Designing a minibinder against a MerR family transcriptional regulator

The target is a MerR family transcriptional regulator from Actinomycetes, possibly a single domain of it.

Target sequence: MGARAERKAFYGIAEIADALGLNRQLVTAWRRRRSHGIPEPDGELSSGPIWRGTTIEPWIDVVRSQRDSPAQPISPEVALQAGRRMLRVAALLLEEPIRLKLLSQSLAEARELLPIAEDAADDPLGRAVREVLSPLRTEPSNLQRFRRKVLAELTHLETLVELAAESLPEADSAG

Starting minibinder: MRSFRFREWEDGLSKREAESLGKFVEKQPSEEIREKLLSAISKLLFNSGDGEEFERYVEEILQ

Predicted starting complex, target first:
């Protein structure tokens, strides 16, 4: 049941995440990228950004209502994007030595698609995308274990590609 | 003809990245797995159903 969020005079990242039922890291990413329409903070404390309830609660209500709507099928274009982004992550993980700055950038780009995949309808393409992106659900604490997870998911790329192709409109030579 | 561009791969897959993937694919224990990976990679990178396209690309950059 989507209970109404408890009203608070002030919200930090943790309070927003709790209100939305999301990971704190995801909310932090939304704020950093200024995605999903998150309002600018009303202030900054040494502990992090802070919002007044009057600033952030209307946005929280909108986001919660969108999550309560029927989930939408993921577009085949976004699904193929997920495959490509994870393919690059895998390629960077296979390099010796690993170029950590490029890897970090590629992970951030792939993680942009994670909330879209998590919110998508439970159909075969959505499940395939969530499977391919699944290594991103946790922060890597062990790079070698993370590499193994990512590489294992590459074996699922063919299924993702086939399902995306079935969902695309028939392509023709004119765009 | 409209083609699926790799705009989010602005500079494409680097030689280093392609070489790494190519070696990984070659090391897979099953021919079935290798073929599936090559097909998927070719479709993702080149919008091609030709599994040989990625393999040719890797061979070209390894010359």

All structures and binding effects described here are computed predictions, not measurements.

The first variant is R16G+L44I. Binder R16 forms a salt bridge with target E95 and lies against the like-charged R99, while binder L44 nestles among target L80, G83, R84, L157 and V161. Relative to the incumbent, here the starting design, the pair makes the predicted interaction much weaker. G16 only grazes E95, and I44 trades L80 for L87. Isoleucine, which branches close to the backbone, may fit this pocket poorly, though the two effects are not separated.

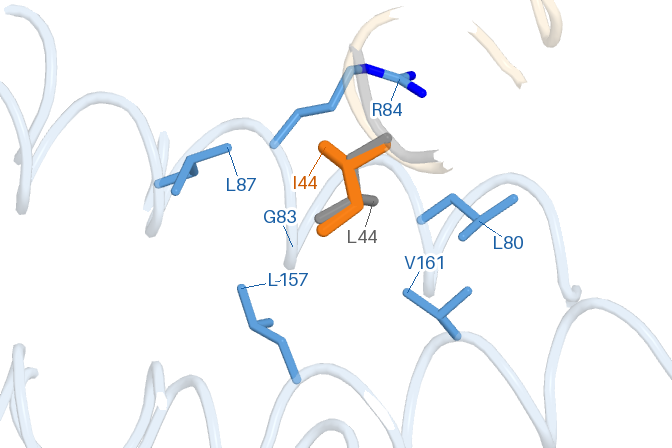
Binder replacement L44I among target L80, G83, R84, L87, L157 and V161, with the old side chain gray, the new one orange and target residues blue. Throughout, dashed lines are the polar contacts of just the one model drawn; some don't hold up in repeat predictions, and the text doesn't count them.

Next is E8Q+F24R+K43L. Binder E8 has no stable contact, F24 rests on target L94, L151 and L154, and K43 lies against target V161. The predicted effect on binding is a large reduction, and the variant cannot be placed reliably on the target. Putting a charged arginine against a leucine patch is the likeliest cause.

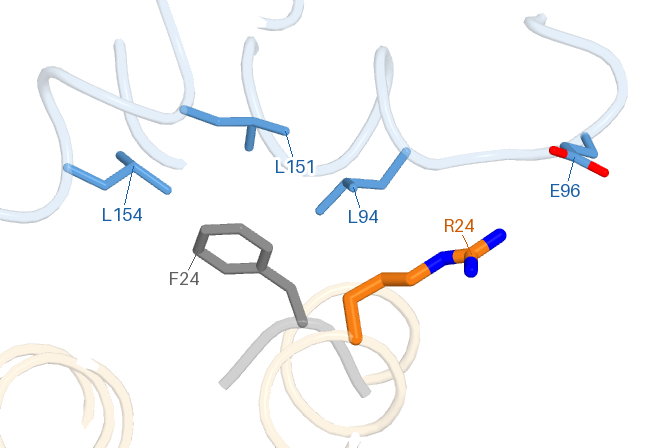
Binder replacement F24R, overlaid on the incumbent's pose, near target L94, E96, L151 and L154.

R2H+A40R+L44D changes binder R2, which has no lasting contact, A40, which sits against target L157 and E158, and the pocket residue L44. The computed verdict is strongly destabilizing for binding. No dependable pose emerges. Aspartate would be costly to bury in a mostly nonpolar pocket, and arginine may be too large for alanine's place.

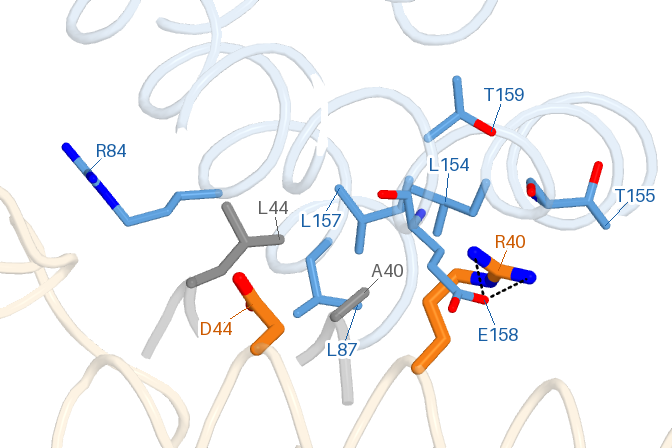
Binder replacements L44D and A40R near target R84, L87, L154, L157 and E158.

R2K+L21W pairs a conservative change at the same free position with a replacement of binder L21, which contacts target L87 and A91. This binder is predicted to stick far worse than the incumbent. Its placement is uncertain, plausibly because tryptophan overfills a space suited to leucine.

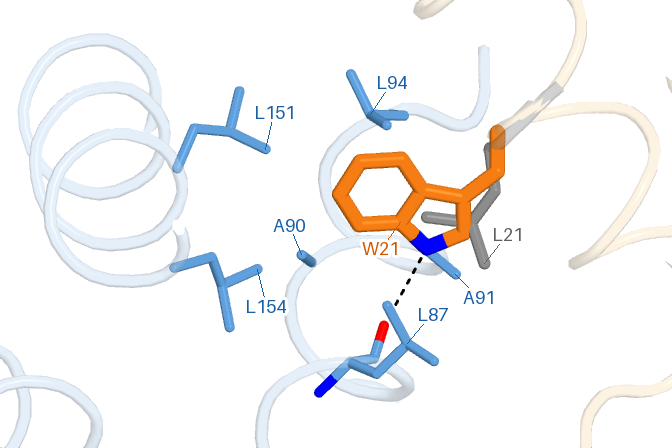
Binder replacement L21W near target L87, A90, A91, L94, L151 and L154.

In E8L+E17S, the free loop residue E8 changes along with binder E17, which forms a salt bridge with target R88, touches A91 and L92, and sits near the like-charged E95. The pair likely makes a looser binder. The pose moves: L8 meets R84 and R88, S17 hydrogen-bonds to E95, and binder W9 and L37 leave target R84 and L154. The new contacts probably do not repay the lost salt bridge.

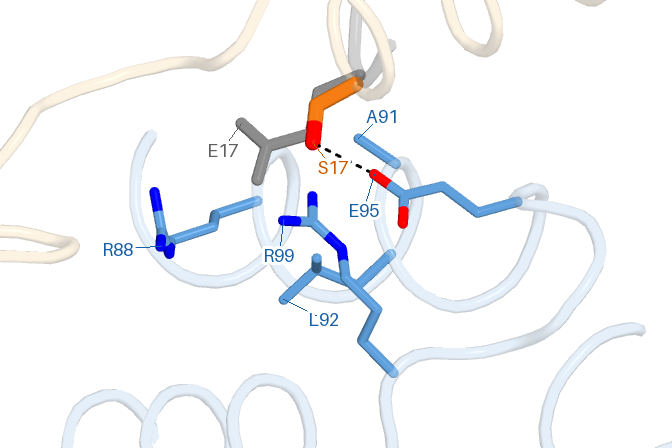
Binder replacement E17S near target R88, A91, L92, E95 and R99.

E17A+I41V removes that same glutamate and shortens binder I41, which leans on target L87. In the prediction, this variant performs far worse than the incumbent. V41 still reaches L87, but A17 only brushes A91 and E95, and the binder shifts so that its F24 loses target L154. This suggests that E17 helps hold the first helix in position.

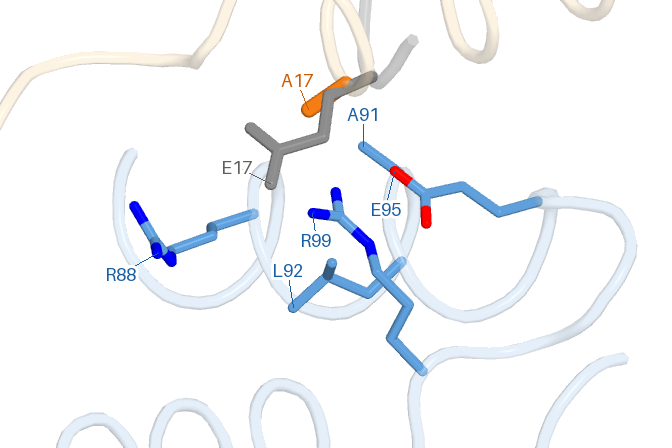
Binder replacement E17A near target R88, A91, L92, E95 and R99.

M1F+E17R+A40L alters binder M1, which has no regular partner, E17 opposite target R88, and A40 against target L157 and E158. Together they make the modelled interaction much weaker, leaving no trustworthy pose. Arginine would turn attraction to R88 into repulsion, and leucine may crowd the close approach at position 40.

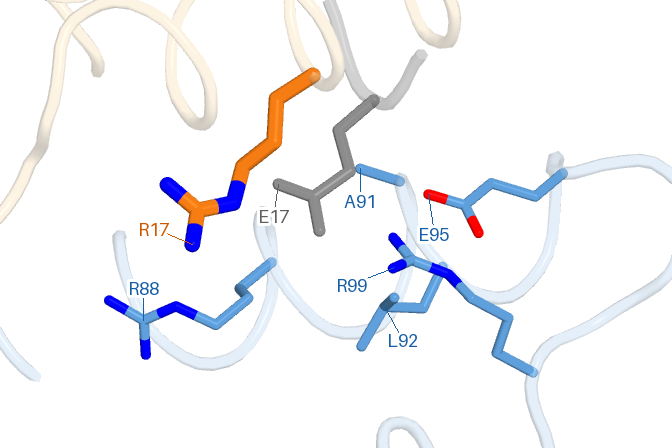
Binder replacement E17R near target R88, A91, L92, E95 and R99.

R2K+W9V+E17A combines the free position 2 with binder W9, which lies on target R84, and E17, the partner of R88. The expected effect on binding is a steep reduction. K2 and V9 hold no contact, and A17 keeps only A91. In the displaced pose, binder L21 takes over target L94 from F24, while the R16 bridge to target E95 and the L37 contact with target L154 disappear. The pose has now moved with every small, neutral residue at 17, which points to the missing glutamate.

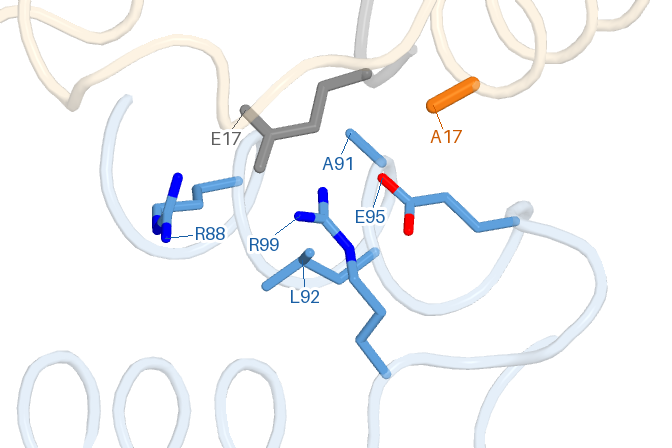
Binder replacement E17A near target R88, A91, L92, E95 and R99.

E17P+L44E replaces both the binder's bridge to target R88 and its leucine in the pocket between L80 and V161. The predicted verdict is strongly destabilizing for binding, with no well-defined complex. Proline may distort the first helix as well as remove the bridge, and glutamate would bring charge into a largely hydrophobic site.

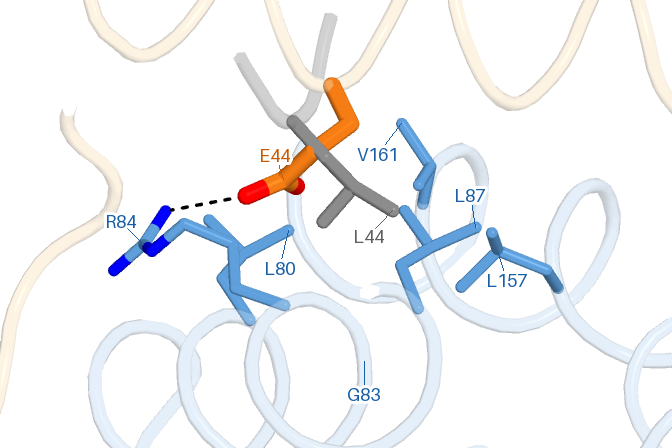
Binder replacement L44E among target L80, G83, R84, L87, L157 and V161.

E17K+F24V+L44Y changes the binder's partner for target R88, its ring on the L94, L151 and L154 patch, and its pocket leucine. This binder is expected to stick far worse than the incumbent. Its orientation is unresolved, and each replacement is a suspect: lysine reverses a charge, valine covers less of the patch, and tyrosine may be too bulky.

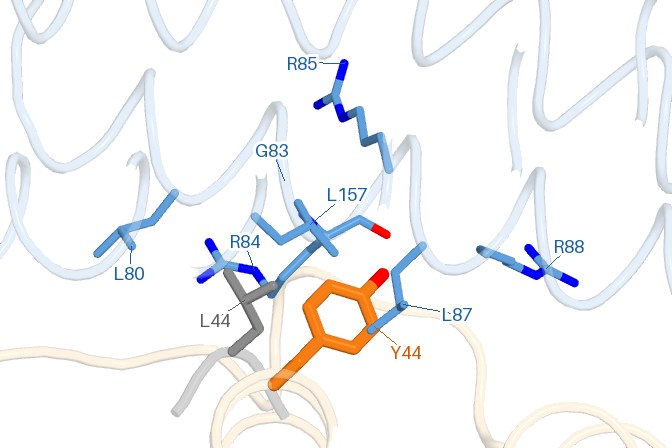
Binder replacement L44Y, overlaid on the incumbent's pose, near target L80, G83, R84, L87 and L157.

F24S+K36H+L44F again changes the binder's patch and pocket residues, along with K36, which lies against target E158. The combination likely makes a much looser binder. No credible pose is found. Serine would leave the leucine patch uncovered, and a rigid phenyl ring may not suit the pocket despite being nonpolar.

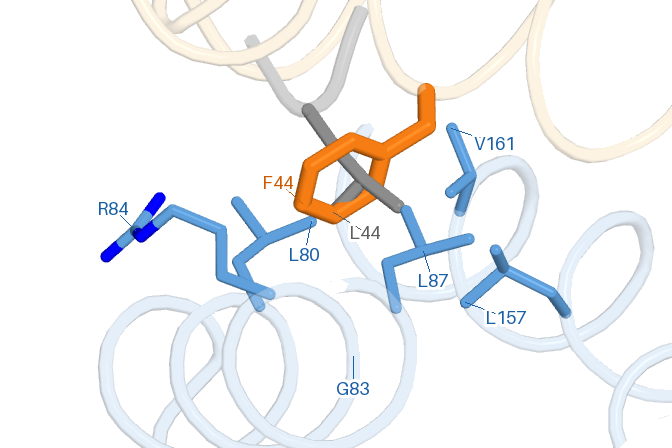
Binder replacement L44F among target L80, G83, R84, L87, L157 and V161.

R16G+F24Y+S39R replaces binder R16, which touches target E95 and R99, F24 on the leucine patch, and S39, which has no stable contact. This variant is predicted to perform better than the incumbent and takes its place, carrying all three replacements forward. Y24 keeps L94, L151 and L154, and R39 forms a salt bridge with target E158. G16 hardly reaches E95, but binder S14 now hydrogen-bonds to target R99, and L44 adds L87. The new bridge and relief of repulsion from R99 may both help, though neither is isolated. Since R16G is tolerated here, L44I becomes the likelier culprit in the first variant.

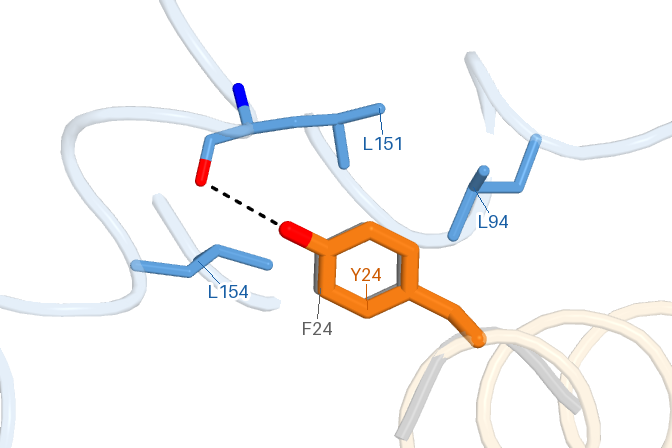
Binder replacement F24Y against target L94, L151 and L154.

R39F+L44M changes the binder's new partner for target E158 and its pocket leucine, now also touching L87. Relative to the new incumbent, the pair makes the predicted interaction weaker. F39 lies on E158 and V161 but cannot pair with a charge. M44 gains a backbone hydrogen bond to R84 while losing L80 and L87. Binder E17 also loses its bridge to R88, and A40 its contact with E158. Lost charge pairs and a less complete fit in the pocket could both contribute.

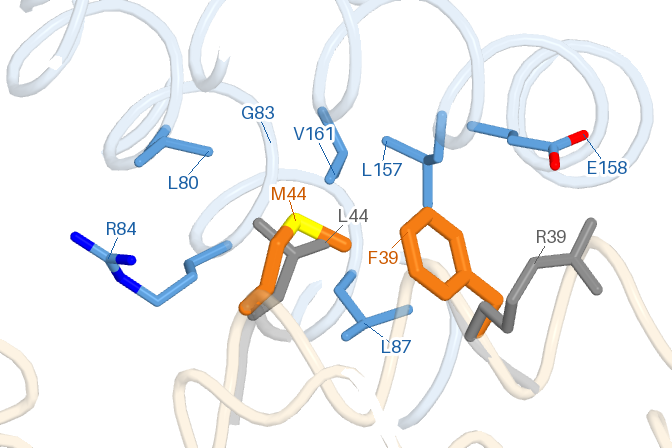
Binder replacements L44M and R39F near target L80, G83, R84, L87, L157, E158 and V161.

L21Q+A40S replaces binder L21, now touching only target L87, and A40, still against L157 and E158. The computed effect on binding is a large reduction, and the pose becomes unreliable. Sizes change little, so the likely cost is burying polar groups against the target's leucines.

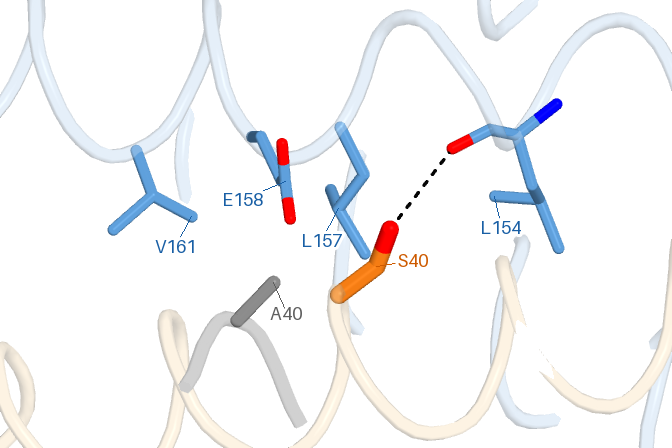
Binder replacement A40S near target L154, L157, E158 and V161.

E17D+L21F+L37R changes binder E17, which bridges to target R88, touches A91 and L92 and makes a backbone hydrogen bond to E95. It also changes L21 on target L87 and L37 on target L154. The modelled verdict is strongly destabilizing for binding, with no settled placement. Aspartate may fall short of R88, phenylalanine may crowd L87, and arginine brings charge to a nonpolar contact.

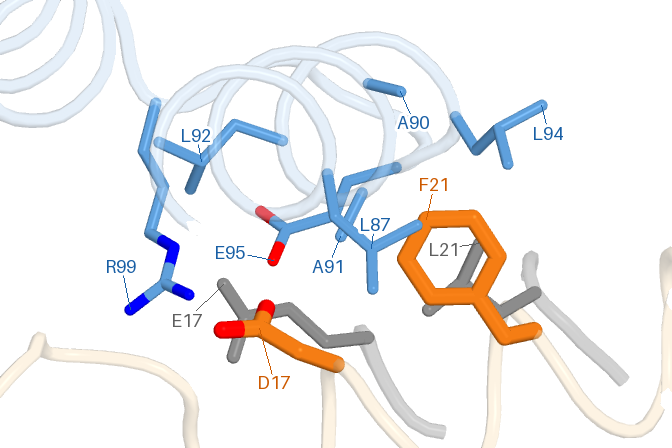
Binder replacements E17D and L21F near target L87, A91, L92, L94, E95 and R99.

F6H+L45P changes binder F6, a loop residue without a regular contact, and L45, which rests on target L87. This binder is predicted to stick far worse than the incumbent. It has no convincing pose, probably because proline disturbs the second helix right beside L44.

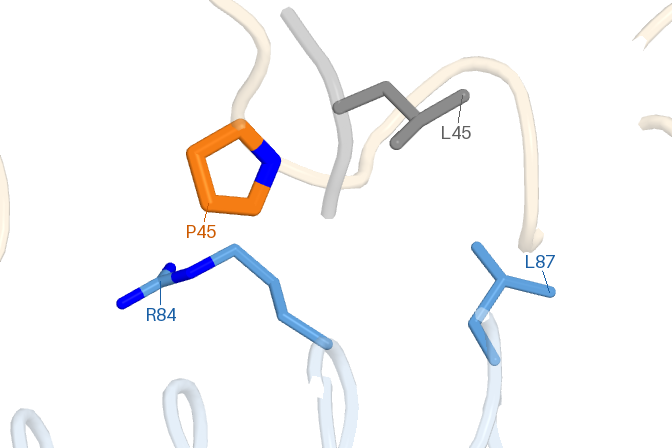
Binder replacement L45P, overlaid on the incumbent's pose, near target R84 and L87.

E8L+S14E changes two binder loop residues: E8, which in the incumbent forms a salt bridge with target R85, and S14, which hydrogen-bonds to target R99. The pair likely makes a tighter binder, and both replacements are kept. L8 has no lasting contact and binder W9 leaves target R84, but E14 forms a salt bridge with R99. That charge pair is the most plausible source of the gain, although S14E is not tried alone.

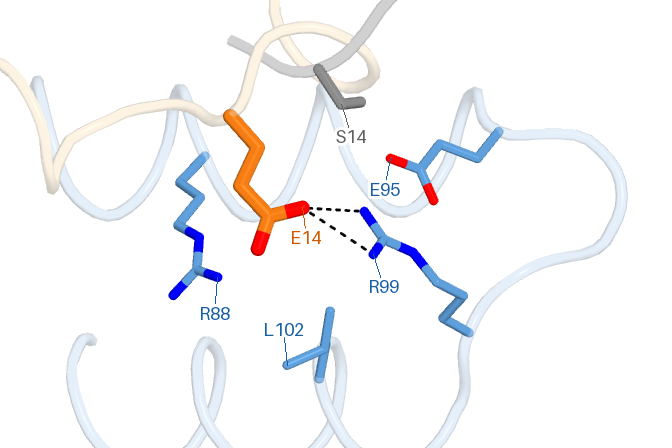
Binder replacement S14E near target R88, E95, R99 and L102.

The best design overall carries E8L+S14E+R16G+F24Y+S39R. It is predicted to bind better than the starting design, and its interface is modelled with confidence.

Final sequence: MRSFRFRLWEDGLEKGEAESLGKYVEKQPSEEIREKLLRAISKLLFNSGDGEEFERYVEEILQ

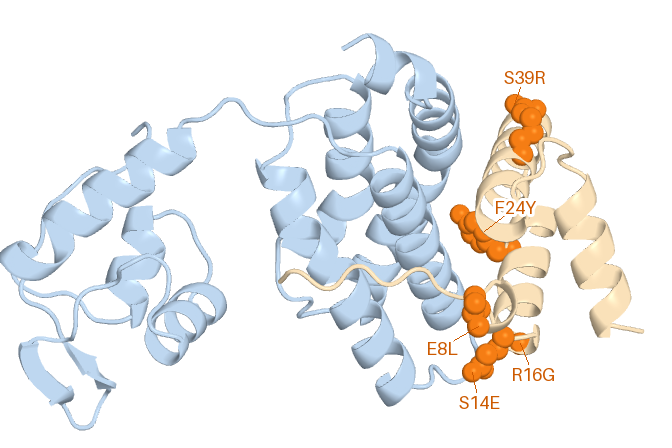
The whole final complex, with the target pale blue, the binder pale orange and the side chains that differ from the start as orange spheres.

The predictions favor a closely fitted hydrophobic core on two intact binder helices. Position 44 prefers leucine in the pocket of target L80, G83, R84, L157 and V161, since every variant replacing it fares worse, even with isoleucine or methionine. Position 24 suits an aromatic ring, phenylalanine or tyrosine, over target L94, L151 and L154. Binder L21, I41 and L45 cover target L87, L37 covers L154, and a small, nonpolar A40 fits against L157 and E158.

Around this core, the predictions favor complementary charges: binder E17 facing target R88 and, in the final design, R99; binder E14 facing R99; and binder R39 facing E158. The binder's original contacts through E8, W9 and R16 appear dispensable. The predictions weigh against losing, shortening or reversing the glutamate at 17, placing polar or charged side chains in the core, adding bulk at 21, 40 or 44, and putting proline in either helix. Because every variant combines replacements, these preferences are inferences from recurring patterns, best supported at positions 17 and 44.